Designing a minibinder against elongation factor 1-beta

This site on elongation factor 1-beta mixes greasy side chains with charged ones. A binder has to shield the former from water without stranding the latter.

Target: MRFYWAIKLLEGMSMGKHFVLAITDVMPEGVLSDDEMEELKAKLEEALKPLDTVIEVCKFEPVAFGLKKFKMRLKIPEELEGGTQPVEDALEAVDGIQRAEIGMVSRI

Starting binder, 80 residues: GPEKEYIEYTEEKDATDMSQADINALLDKLEDAAAELGIPKRNIFYNIRRRDPSGRRRILIITIFAENEDDIEILVAVLR

The two are predicted to dock like this:
Amino acid sequence: MRFYWAIKLLEGMSMGKHFVLAITDVMPEGVLSDDEMEELKAKLEEALKPLDTVIEVCKFEPVAFGLKKFKMRLKIPEELEGGTQPVEDALEAVDGIQRAEIGMVSRI
Amino acid sequence: GPEKEYIEYTEEKDATDMSQADINALLDKLEDAAAELGIPKRNIFYNIRRRDPSGRRRILIITIFAENEDDIEILVAVLR
């Protein structure tokens, strides 16, 4: 019991995670309804799960002519190898996505 | 009362051979120096971009918001 608790405590102390916050624009390939935007957002969430990355905030921002983009705040593991690049790649790989661009990243 | 005005300064650093741990250690060092100047972490931003289609060449872009050029000079020295 005491030995097991000591191991658990050391694991917790050595396995603490820190995150960065990233403001991200994601452009769909075409004009989507809000329902279609929600469906595409769910696909984006699934694409980010293997990267332990969470969409904390997501807004549908009008761009032009009925086209909307996703404006997102992502929570990304600080230690993710490649930094923000695998996250951008994963978002862009989703069918229906024209472009994903991570802008400013903060280590809050 | 007087409004605070910030100087926005951007420094680029070749990051092609830097692991994420190397980048994080540099940012830790920068944040420590900033804290000594009273500059909070929320004033420091970064981005990592590819410079070529293969993705081999990478740059680290660091943006600092500070109240004066003397603080900027101290922080930039950490990056160089």

All structures and outcomes here are a model's predictions, plausible but untested by experiment. Mutations are always in the binder, and each design is compared with its parent, the best design so far.

1. How is Q20N+F45W expected to bind relative to the parent? Helix residue Q20 packs and hydrogen-bonds around target E79–G83, while strand residue F45 rests on target M104 and S106. Prediction: likely better, so this becomes the parent. The binder shifts and N20 loses contact, but W45 reaches target A6, I7, L21, I23 and M104–S106. The larger ring plausibly buries more hydrophobic surface, though the two mutations are not tested separately.

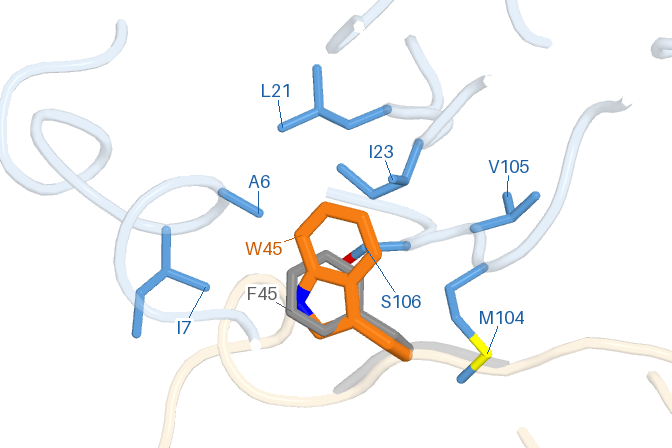
F45W, with the old side chain gray, the new one orange, and target A6, I7, L21, I23 and M104–S106 blue. In every panel, a dashed line is a polar contact in that particular model; the text goes by what most predictions agree on, which may be fewer bonds.

2. Should E3R+E31M go into affinity maturation? Loop residue E3 hydrogen-bonds to target Y4, and helix residue E31 forms a salt bridge with target R107. Prediction: no, it seems to undermine binding severely. The model finds no reliable placement for the binder. Losing either acidic contact could be responsible.

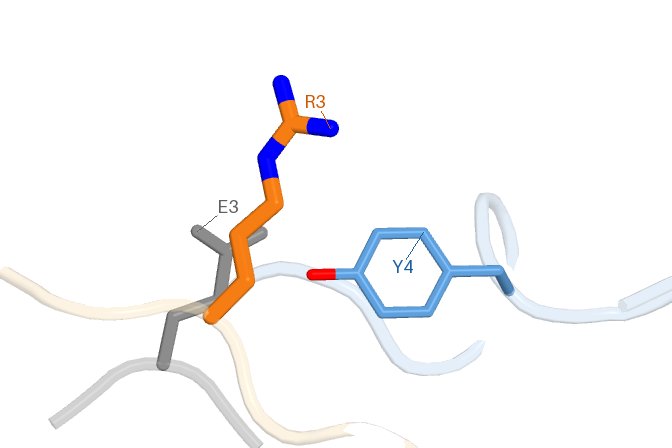
E3R beside target Y4.

3. Would K41L+T63W make the complex more or less stable? Loop residue K41 lies against target R107 and I108, and strand residue T63 against target F3. Prediction: less stable. L41 keeps a backbone hydrogen bond to target S106 but leaves R107, and W63 meets target M104. The binder shifts and loses contacts with target R2 and I7, perhaps to accommodate the bulky tryptophan.

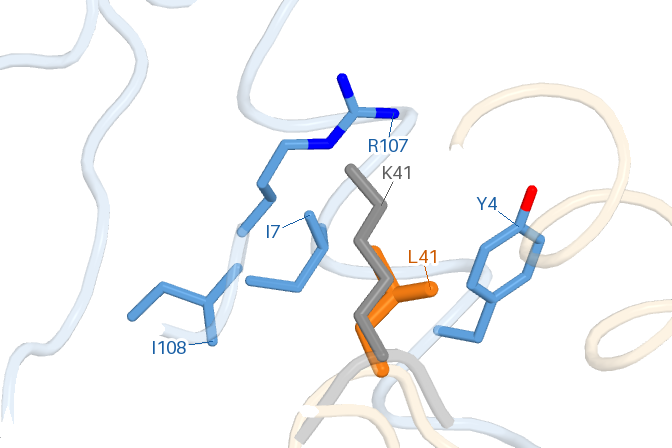
K41L with target Y4, I7, R107 and I108.

4. Does E8I+F65R retain, exceed or fall short of the parent's binding? On the binder's strands, E8 pairs with target R2, and F65 covers target M1, F3 and I7. Prediction: it falls far short. Neither replacement holds a contact. Isoleucine cannot form a salt bridge and arginine suits a greasy patch poorly, so both may contribute.

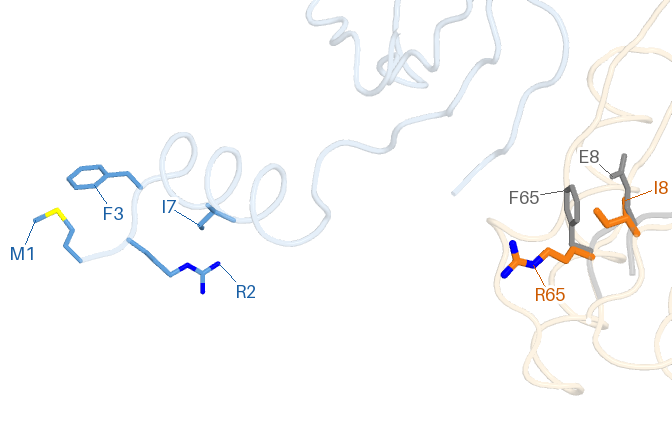
E8I+F65R with target M1, R2, F3 and I7.

5. Is Y46F+I48W+T63V a gain-of-binding variant? Strand residue Y46 pairs its backbone with target V105 and leans on V105 and R107. Loop residue I48 has no lasting contact, and T63 touches target F3. Prediction: yes, it gains binding, and all three mutations carry forward. F46 keeps the tyrosine's contacts, W48 holds none, V63 meets target M104, and binder R49 gains a salt bridge to target E88. Shedding two hydroxyls may ease burial, but no single mutation can be credited.

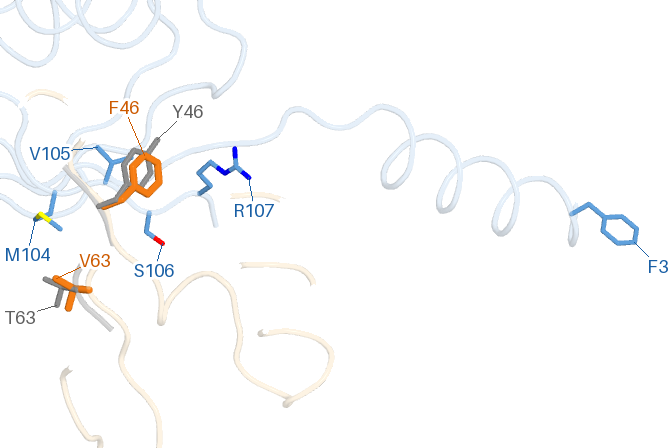
Y46F+T63V with target F3 and M104–R107.

6. Does R42E+I44L destabilize the association? Loop residue R42 grazes target S106 and I108, and strand residue I44 makes a backbone hydrogen bond to S106. Prediction: yes, it becomes less stable. The contacts are unchanged and offer no explanation, although leucine generally favors strands less than isoleucine does.

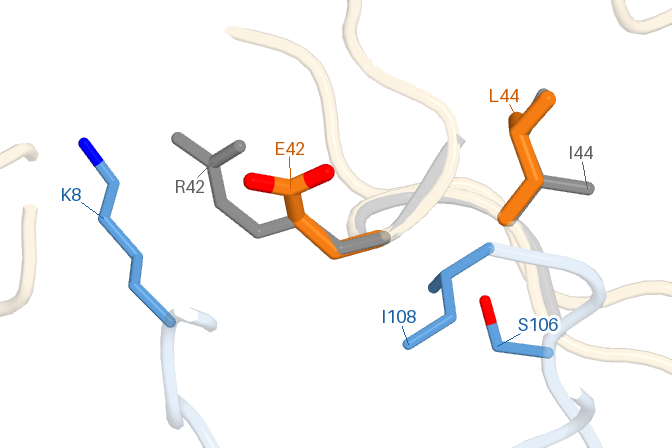
R42E+I44L with target K8, S106 and I108.

7. What binding is expected of W45S+R49N? W45 covers target L21, I23 and M104–S106, while loop residue R49 pairs with target E88. Prediction: likely far weaker than the parent's. No dependable binding arrangement emerges, probably because a large hydrophobic contact and a salt bridge are removed together.

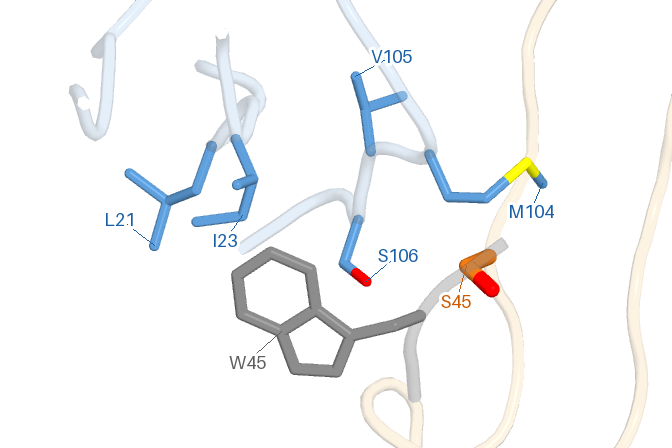
W45S with target L21, I23 and M104–S106.

8. Does I44L+F46M+V63T belong in affinity maturation? I44 bonds to target S106, F46 rests on target V105 and R107, and V63 on target M104. Prediction: no, it seems to weaken binding. The backbone bonds survive, but M46 loses the ring's packing and T63 only brushes M104. This suggests that strand pairing needs side-chain support.

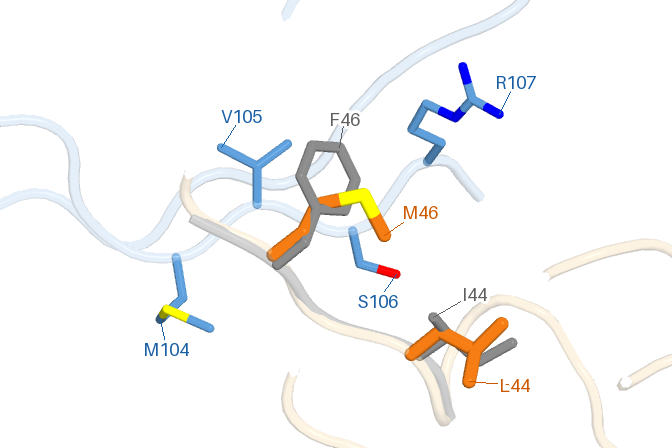
F46M+I44L with target M104–R107.

9. With L27I+W45Y+F46Y, is the complex more or less stable? Helix residue L27 touches target R107, W45 covers the patch around target L21 and I23, and F46 lies on target V105 and R107. Prediction: much less stable. The model cannot place the binder with confidence. Tyrosine at 46 was tolerated in earlier parents, so suspicion falls more on the other two mutations.

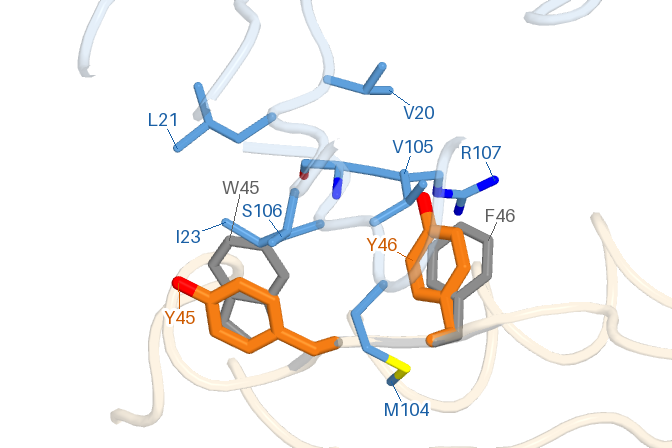
W45Y+F46Y with target V20, L21, I23 and M104–R107.

10. Does L27I+F46D match, beat or trail the parent? Both original side chains touch target R107, and F46 also covers target V105. Prediction: it trails far behind. I27 still reaches R107, but D46 keeps only the backbone pairing, and binder R49 loses target E88. Aspartate forms no salt bridge with R107 and probably suits the neighboring valine poorly.

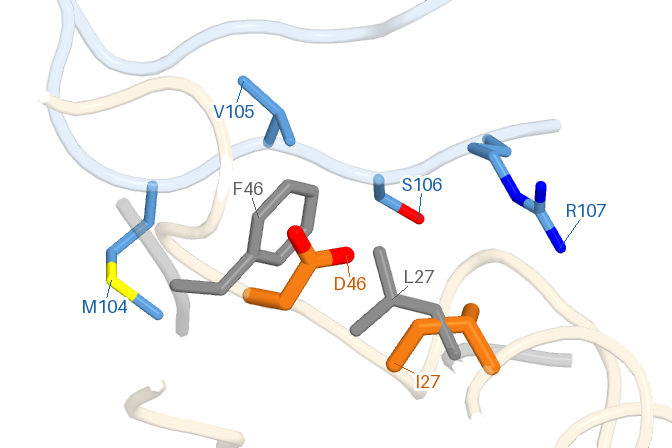
F46D+L27I with target M104–R107.

11. Does W45F+F46Y count as a gain of binding? These neighbors together span target L21, I23 and M104–R107. Prediction: no, it loses a great deal. No convincing complex forms, even though the starting binder has both residues. The parent may now depend on tryptophan's reach, having lost the contacts of binder Q20.

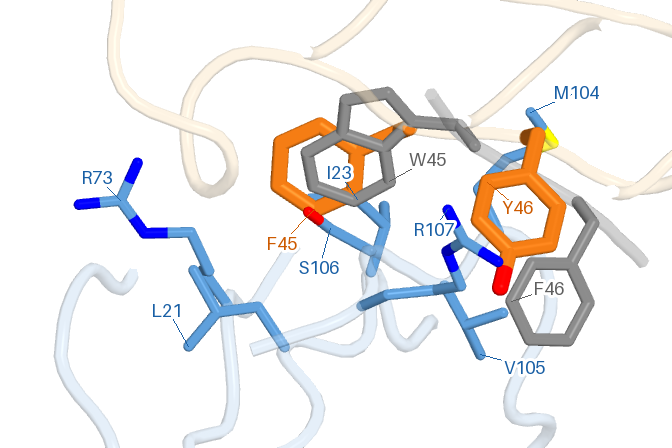
W45F+F46Y with target L21, I23, R73 and M104–R107.

12. Does L27Y+I44M+F46H make the association less stable? L27 touches target R107, I44 bonds to target S106, and F46 packs against target V105 and R107. Prediction: yes, much less. Y27 and M44 keep those contacts, but the more polar H46 stops packing on V105. The binder shifts, and new contacts from its W48 apparently fail to offset losses at target G103 and M104.

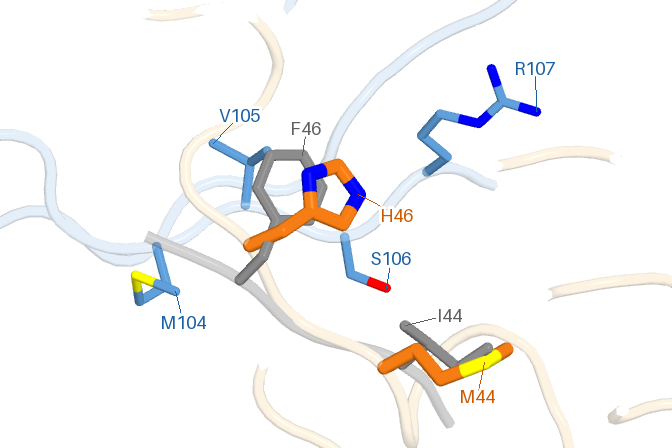
F46H+I44M with target M104–R107.

13. How should L27R+V63A compare with the parent? L27 sits against target R107, and V63 against target M104. Prediction: binding is likely impaired. R27 puts a positive charge beside R107, A63 touches target F3 instead of M104, and binder F46 loses its packing. Repulsion and a smaller side chain may both cost.

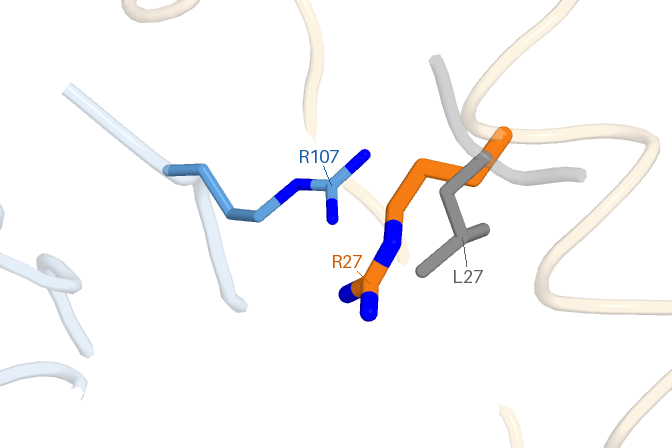
L27R beside target R107.

14. Is E3P+W45F one to take into affinity maturation? E3 has no persistent contact in this parent, whereas W45 covers target L21, I23 and M104–S106. Prediction: no, binding seems to suffer badly. The model settles on no trustworthy arrangement. As in design 11, the smaller ring is the likely cause, though proline may contribute.

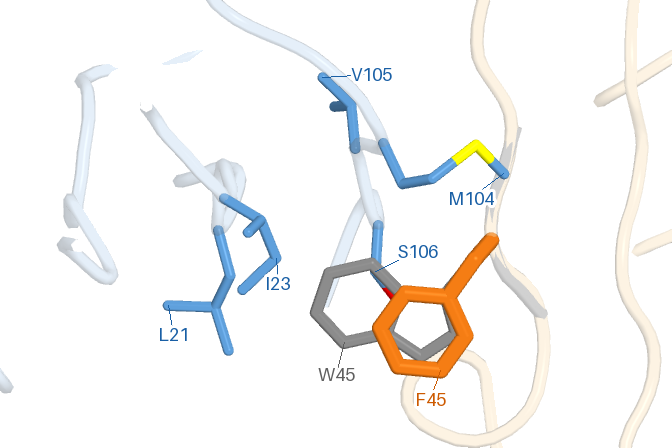
W45F with target L21, I23 and M104–S106.

15. Would R51Y+P53A raise or lower the stability of the complex? Both are loop residues without steady target contacts. Prediction: stability rises, and this becomes the parent. Neither replacement engages the target, although binder E8 now touches target M1. The contacts leave the gain largely unexplained, and an indirect effect through loop shape is possible.

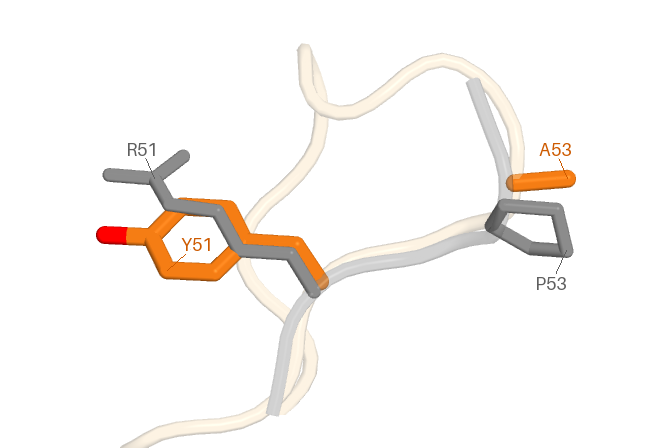
R51Y+P53A, with no target residue near enough to draw.

16. Does D28F+K41R+F46L bind above, below or level with the parent? Helix residue D28 forms a salt bridge with target R107, K41 contacts target S106–I108, and F46 rests on target V105 and R107. Prediction: below it. The binder shifts, and R41 gains target H18 and E78 but brings like charge near R107. F28 trades the salt bridge for packing, and L46 keeps only its backbone pairing. The losses seem to outweigh the gains.

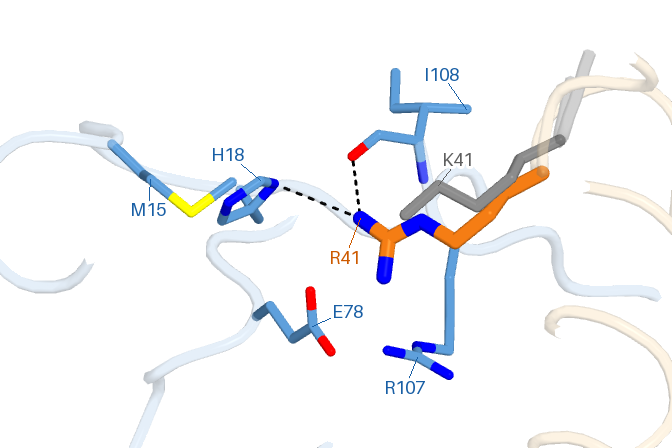
K41R with target M15, H18, E78, R107 and I108.

The best design is number 15, which combines Q20N+F45W+Y46F+I48W+R51Y+P53A+T63V. It is predicted to bind far better than the starting binder, with a confidently modelled interface.

Final binder: GPEKEYIEYTEEKDATDMSNADINALLDKLEDAAAELGIPKRNIWFNWRRYDASGRRRILIIVIFAENEDDIEILVAVLR

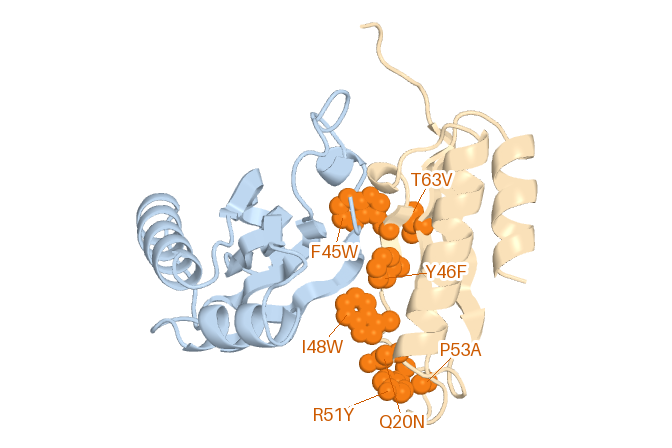
The final complex, with the target pale blue, the binder pale orange and the mutated side chains as orange spheres.

What does this target want? Since mutations always come in groups, preferences at single positions are inferences. The predictions favor a binder strand whose positions 44 and 46 hydrogen-bond through the backbone to target S106 and V105, with isoleucine at 44. They favor tryptophan at 45, spread over target F3, I7, L21, I23 and M104, and phenylalanine at 46 against target V105 and R107. Binder V63 and F65 extend the hydrophobic cover over target M104, F3 and I7.

Around this core, the favored arrangement has acidic binder residues at 28 and 31 facing target R107, leucine at 27, lysine at 41 along target S106–I108, and arginine at 49 facing target E88. The predictions argue against shrinking binder position 45, putting aspartate, histidine or a nonaromatic side chain at 46, placing charge at 65, or adding positive charge beside target R107.